Side-chain edits in a minibinder for a YfcL family protein

The starting design is a 94-residue minibinder that lays two helices against a mostly helical face of its target, a YfcL family protein from Pseudomonadota. All structures and binding effects described here come from prediction, not from measurement.

Target sequence: MSSTSSFIEYGEQLDQRLRDMERNVPEEQLFAYSYLMGHISLVTYEEGTDVAEFNLRMNEAIEQAFNVDRLSEDDKSLISHLWHQIKA

Starting design: MDEEEIVKLINEAYYIISRFISYYIRRAKENRIPVVEFLKRFAKRVIERMEHMVEEIDGEDEKPYEELYDLIEDLKEDFEDVEEFLEELIEEEE

This is the structural model for those sequences.
């Protein structure tokens, strides 16, 4: 219960952080924000324990998604940069 | 996992869908394909997660959760409608 709560709480904090940050970004960056929000939502409701596990699952999810989605190198770079900027 | 968390996931799923539809409409053509690809995978993963969450509650809870299964079916239909809409838009641009 308490460890699952910190996992979910962290995911909700990341989502809120992205919502706050996107208010001041160029329109061209908004896809990367939505892409990350989607992955954060999926991970948040997996049964995990702590921040380290959350970040590990996020790294794996992003890596796998980059293998199947036809993303430009600019999109991949921006998504990766943004993820490193918000994670603990 | 409880009923409140399932409702939060449902609400977040609709929020993400609406964001991606907005980006599809406004974005340059080369960015539209990644939006559709993500939405299809996102929809599948959300539905699978929600079904699993409801099954865990139903098996350990005193309450029947027919209402939650109905919400999942509604979300499935909405995802199917969104996917069909986006595919039609891509075809029109060719």
């Amino acid at each position: 219960m308490s460890s699952t709560s910190s996992f979910i709480e962290y995911g909700e904090q990341l989502d809120q952080r992205l919502r706050d940050m996107e208010r001041n970004v160029p329109e061209e960056q908004l896809f990367a924000y939505s892409y990350l929000m989607g992955h954060i939502s999926l991970v948040t409701y997996e049964e995990g324990t702590d921040v380290a596990e959350f970040n590990l699952r996020m790294n794996e999810a992003i890596e796998q998604a980059f293998n199947v989605d036809r993303l430009s190198e600019d999109d991949k770079s921006l998504i990766s940069h943004l993820w490193h900027q918000i994670k603990a | 996992m409880d009923e409140e968390e399932i409702v939060k996931l449902i609400n977040e799923a609709y929020y993400i869908i609406s964001r991606f539809i907005s980006y599809y409409i406004r974005r340059a053509k080369e960015n539209r394909i990644p939006v559709v690809e993500f939405l299809k995978r996102f929809a599948k993963r959300v539905i699978e997660r929600m079904e699993h969450m409801v099954e865990e509650i139903d098996g350990e809870d005193e309450k029947p959760y027919e209402e939650l299964y109905d919400l999942i079916e509604d979300l499935k239909e909405d995802f199917e409608d969104v996917e069909e809409f986006l595919e039609e838009l891509i075809e029109e641009e060719e």

On the binder's first helix, Leu9 meets target Tyr45, Ile16 covers target Met37 and Gly38, and Phe20 rests against target Ser34 and Tyr35. On its second helix, Pro34 and Val35 contact target Phe31, Phe38 lies over target Tyr35, Gly38 and His39, and Phe42 meets target Gly38 and Leu42. Salt bridges border these contacts. Each mutant is made from the best design so far and compared with it, beginning with this one.

The first mutant, R49L, is predicted to bind about as well as the starting design. Arg49, on the second helix, leans against target Glu46. Leucine keeps that contact and reaches target Leu42, while binder Arg45 picks up a salt bridge to Glu46. These additions bring no clear benefit, and arginine stays.

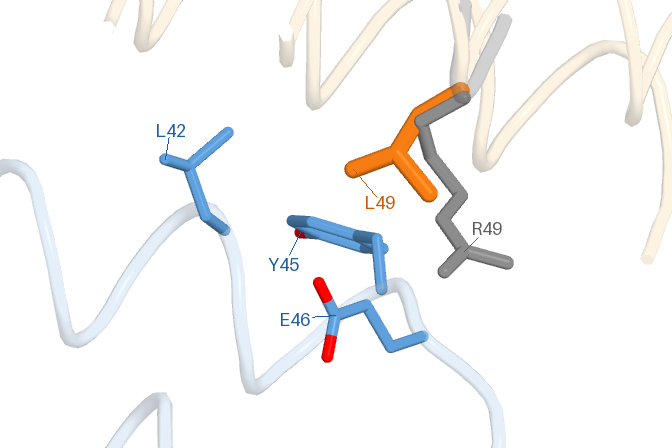
R49L beside target Leu42, Tyr45 and Glu46, with the old side chain gray, the new one orange and target residues blue. Throughout, dashed lines are the polar contacts of just the one model drawn; the text goes by what most predictions agree on, which may be fewer bonds.

With I16Q, predicted binding is far worse. Ile16 covers target Met37 and Gly38 from the middle of the first helix, whereas the glutamine mutant cannot be placed reliably on the target. A plausible reading is that this nonpolar patch gives an amide no hydrogen bonds to replace those it makes with water.

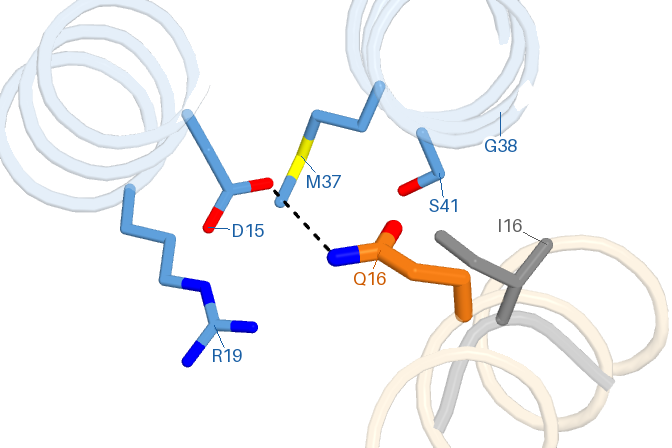
I16Q with target Met37, Gly38 and Ser41.

F38Q is also predicted to bind far worse. The binder's Phe38 ring spans target Tyr35, Gly38 and His39, and with glutamine there the model finds no dependable arrangement. Glycine has no side chain, so it leaves room on a helix that a broad, nonpolar ring probably fills better than a flexible amide.

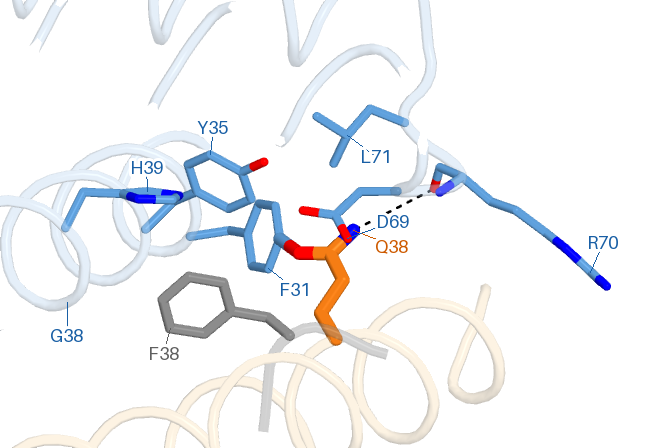
F38Q with target Tyr35, Gly38 and His39.

The double mutant R27I/R45L is predicted to bind far worse. Arg27, in the binder's loop, lies against target Phe31, and Arg45, on the second helix, against target Leu42. Hydrophobic replacements might seem suited to such partners, yet the complex becomes too uncertain to read. Either edit, or both, could be responsible.

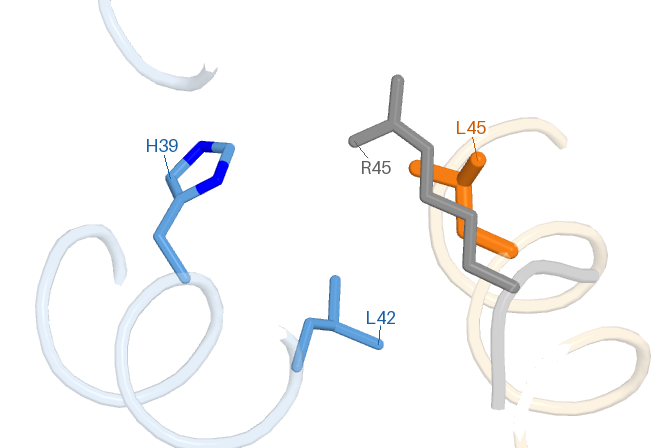
R45L near target His39 and Leu42, with the mutant overlaid on the earlier design's pose.

For R27F/F38S, the prediction is again far worse binding, with no trustworthy docking. The edits replace the loop arginine beside target Phe31 and remove the ring over target Tyr35, Gly38 and His39. Losing that ring could be enough, given F38Q, but the part played by binder Phe27 is unknown.

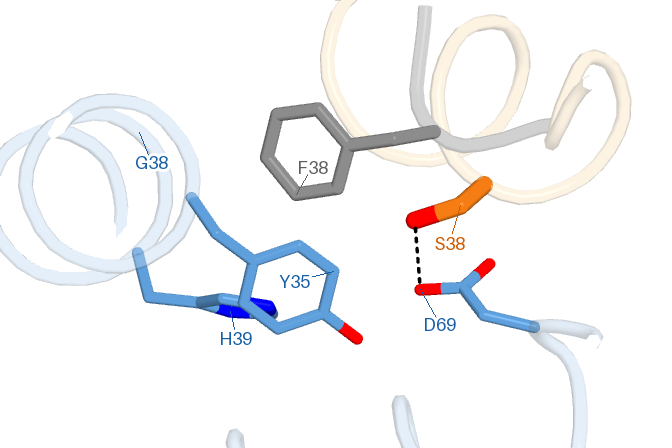
F38S with target Tyr35, Gly38 and His39.

K8L leaves predicted binding about where it was. Lys8, on the first helix, forms a salt bridge with target Glu12; leucine gives this up and only grazes target Tyr45. Exposed salt bridges are often worth little because water competes for both charges, which may apply here. The edit is not kept.

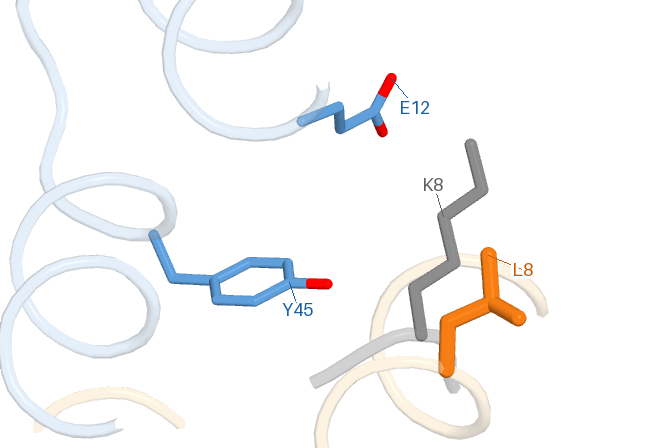
K8L near target Glu12 and Tyr45.

P34D is predicted to bind worse. Pro34, early in the second helix, sits against target Phe31 and Leu71, while aspartate merely brushes target Arg70 and Leu71. Binder Glu37 also loses its hydrogen bond to the Arg70 backbone, and binder Tyr23 leaves target Leu30. A short, charged side chain seems a poor cover for Phe31.

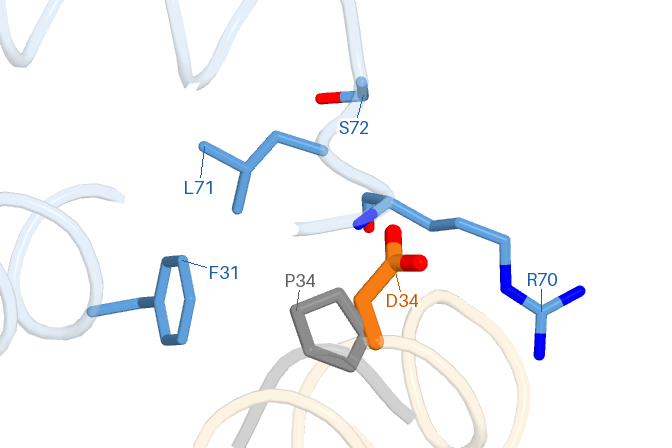
P34D with target Phe31, Arg70 and Leu71.

F20L is predicted to bind better and becomes the best design so far. On the first helix, Phe20 contacts target Ser34 and Tyr35; leucine keeps Ser34 and trades Tyr35 for Phe31. Binder Phe38 now reaches Phe31 too, and binder Tyr15 hydrogen-bonds to target Glu22, although some contacts go, including binder Glu12's hydrogen bond to target Ser41. The smaller side chain may let the helices settle more closely around Phe31.

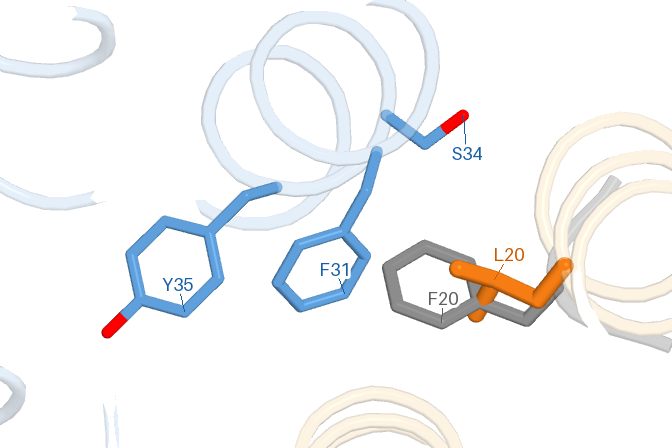
F20L with target Phe31, Ser34 and Tyr35.

Adding E12K gives a mutant predicted to bind better still, and it is carried forward with F20L. The binder's Glu12, on the first helix, pairs with target Arg19 but sits close to the like charge of target Asp15. Lysine lies against target Ser41, hydrogen-bonds to target Tyr45 and takes over the salt bridge to target Glu12 from binder Lys8. Relief of the repulsion and the new contacts probably both help.

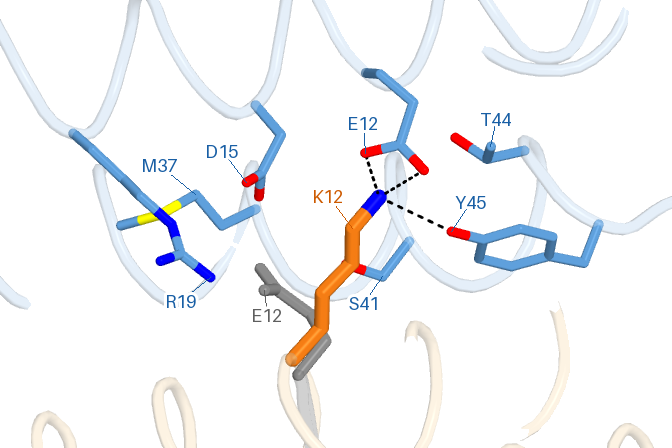
E12K with target Glu12, Asp15, Arg19, Ser41 and Tyr45.

S22R makes little difference to predicted binding. Neither serine nor arginine at this first-helix position holds a lasting contact with the target. Extra positive charge apparently does little without a partner, and serine is retained.

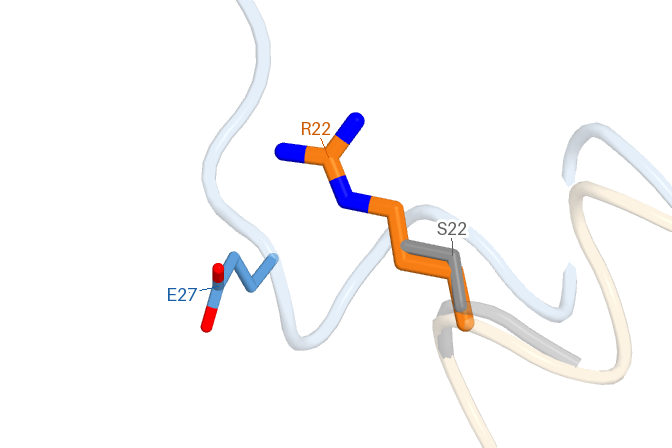
S22R with target Glu27.

R41K is predicted to bind much like the best design so far. Both side chains reach from the second helix to form a salt bridge with target Asp69, suggesting that either basic group can do this job. Arginine remains.

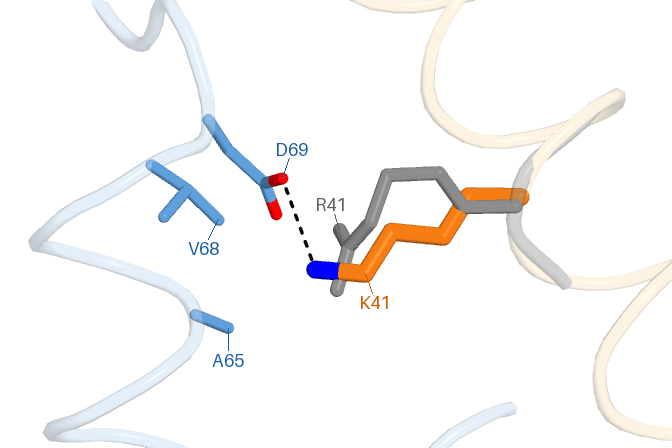
R41K with target Ala65, Val68 and Asp69.

The pair E5L/R19H yields about the same predicted binding. On the first helix, Leu5 rests against target Tyr45 as Glu5 did, and His19 replaces the arginine's salt bridge to target Glu22 with a hydrogen bond and close contact. Both positions keep their partners, which may explain the tolerance, though opposing effects could also cancel. Neither edit is adopted.

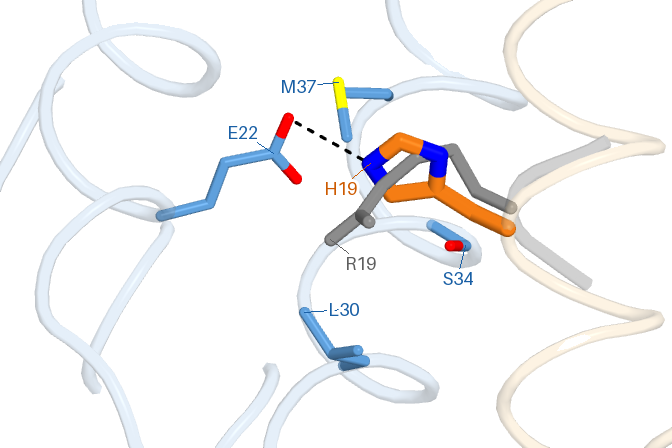
R19H with target Glu22, Leu30, Ser34 and Met37.

K12P/I33M is predicted to bind far worse. Binder Lys12 engages target Glu12, Ser41 and Tyr45, while Ile33, on the second helix, only skims target Arg70. The mutant has no reliable placement. Proline is the likelier cause, since it removes the lysine's charge and interrupts backbone hydrogen bonding within a helix, but the edits are not tested separately.

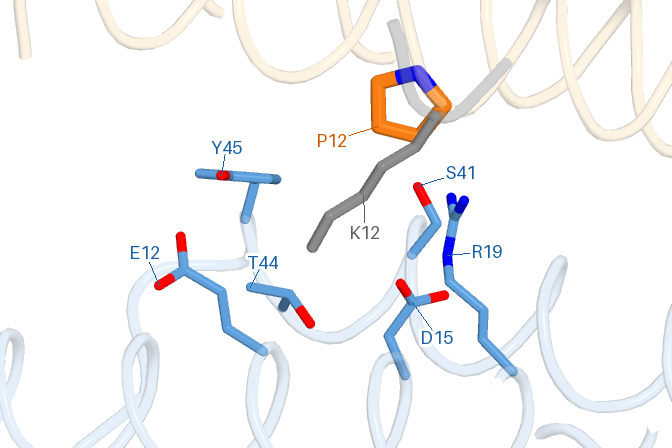
K12P with target Glu12, Asp15, Ser41 and Tyr45.

With Y23R, binding is predicted to be far worse. Tyr23, late in the first helix, lies against target Phe31. Arginine keeps that contact, forms a salt bridge with target Glu22 and hydrogen-bonds to target Ser34 and the Leu30 backbone, while binder Lys12 yields its salt bridge to Lys8. These contacts do not explain so large a drop. Partly burying a charge where a ring used to be may cost more than the new bonds repay.

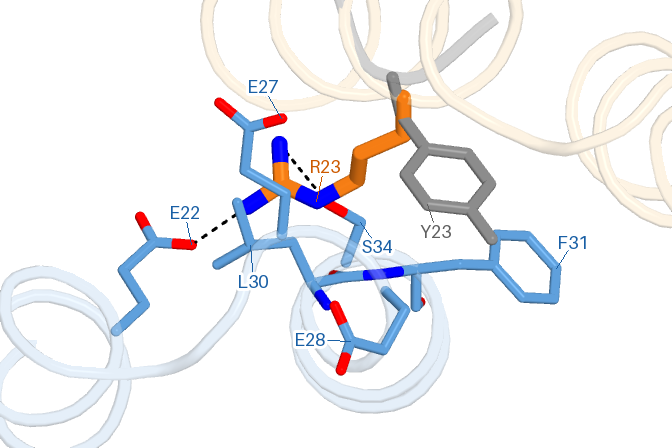
Y23R with target Glu22, Leu30, Phe31 and Ser34.

R45P, too, is predicted to bind far worse. Proline touches target Leu42 just as arginine does, but on the other helix binder Lys12 loses its hold on target Glu12, Ser41 and Tyr45. Proline in the middle of the second helix probably distorts it and shifts how the whole binder sits, despite a few new contacts elsewhere.

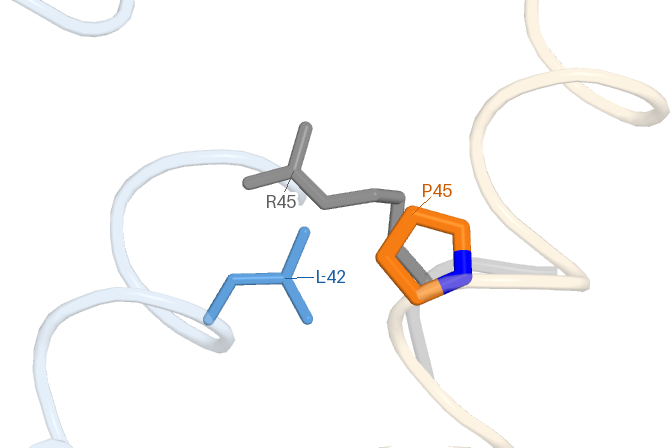
R45P beside target Leu42.

P34K/R45E is predicted to bind better, and both edits join the best design so far. Lys34 preserves the proline's contact with target Phe31 and adds a salt bridge to target Asp75, while Glu45 stays against target Leu42. Binder Arg41 gains a hydrogen bond to target His39, and binder Val46 reaches Leu42. Unlike aspartate, lysine has a long nonpolar stem to lay on Phe31 and a charge that complements Asp75. That is an attractive explanation, but no mutant separates its effect from that of R45E.

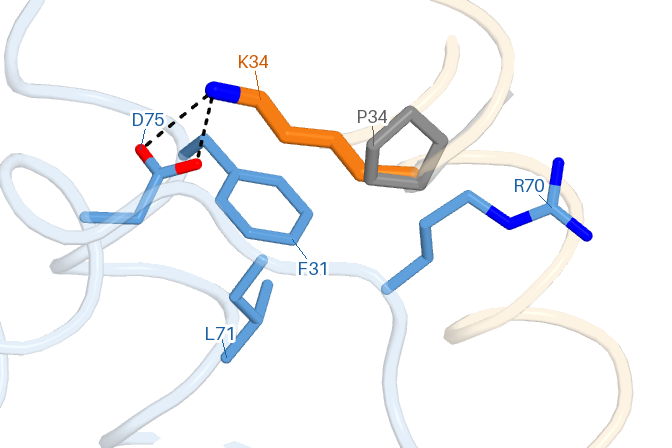
P34K with target Phe31, Leu71 and Asp75.

Y15W is predicted to bind worse. Tyr15, on the first helix, contacts target Arg19, Glu22 and Met37 and hydrogen-bonds to Glu22. Tryptophan retains only Arg19, and binder Val46 slips away from target Leu42. The larger ring lacks tyrosine's hydroxyl and seems to fit this spot less well, so tyrosine stays.

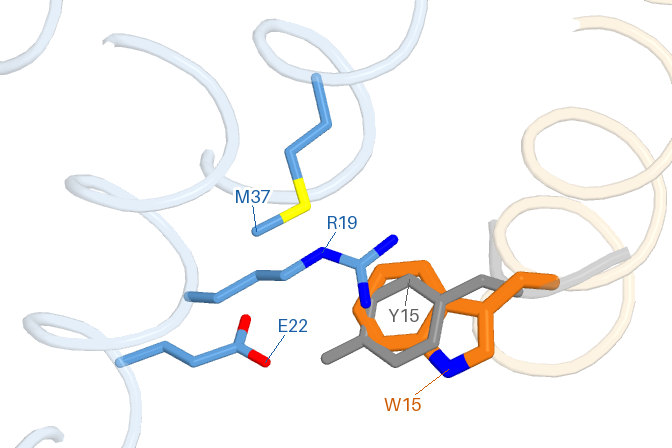
Y15W with target Arg19, Glu22 and Met37.

M53L has no clear effect on predicted binding. Met53, on the second helix, rests against target Tyr45, which the shorter leucine hardly reaches. Other binder residues also cover Tyr45, perhaps making this contact dispensable. Methionine is retained.

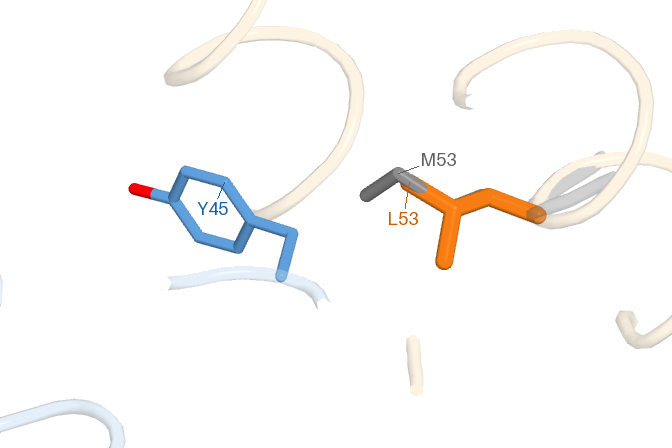
M53L beside target Tyr45.

I16V is predicted to bind about equally well. Ile16 now contacts target Met37, and valine touches both Met37 and Gly38. Set beside I16Q, this suggests that the position tolerates a slightly smaller side chain provided it stays nonpolar. The edit is not carried forward.

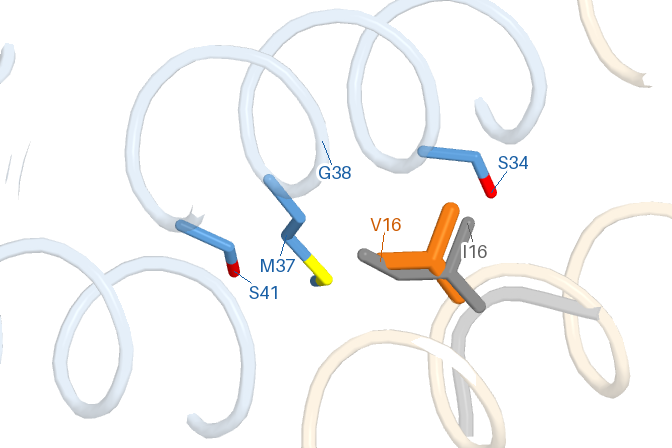
I16V with target Ser34, Met37, Gly38 and Ser41.

The best design overall is therefore E12K/F20L/P34K/R45E. It is predicted to bind far better than the starting design, and its interface is modelled with confidence.

Final design: MDEEEIVKLINKAYYIISRLISYYIRRAKENRIKVVEFLKRFAKEVIERMEHMVEEIDGEDEKPYEELYDLIEDLKEDFEDVEEFLEELIEEEE

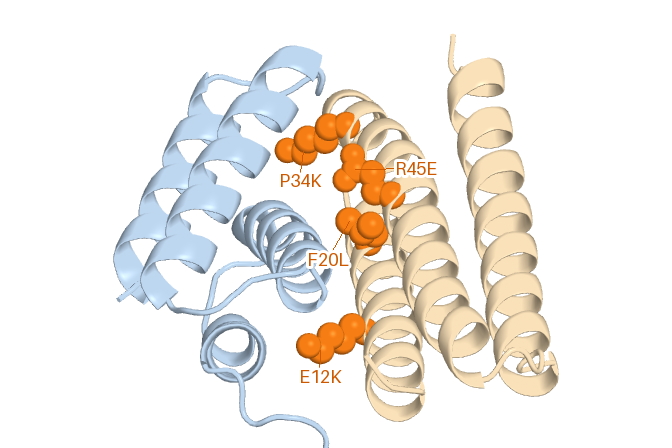
The whole final complex, with the target pale blue, the binder pale orange and side chains that differ from the start as orange spheres.

The predictions favor a nonpolar center along the target helix that carries Phe31, Tyr35, Met37, Gly38 and Leu42. On the binder, that means isoleucine or valine at 16, leucine rather than phenylalanine at 20, and the aromatic rings of Tyr23 and Phe38. Binder Phe42 and Leu9 also contact the target throughout the starting and final models, though neither is tested.

Around that center, the predictions favor polar groups matched to the target's acids: lysine at binder position 12 for target Glu12, tyrosine at 15 for target Glu22, and arginine or lysine at 41 for target Asp69. Lysine at 34, facing target Asp75, is favored together with glutamate at 45. Binder positions 5, 8, 19, 22, 49 and 53 tolerate the edits tried without a clear gain. The models argue against glutamine at 16 or 38, arginine at 23, tryptophan at 15, an acid at 12 or 34, and proline in the middle of either helix.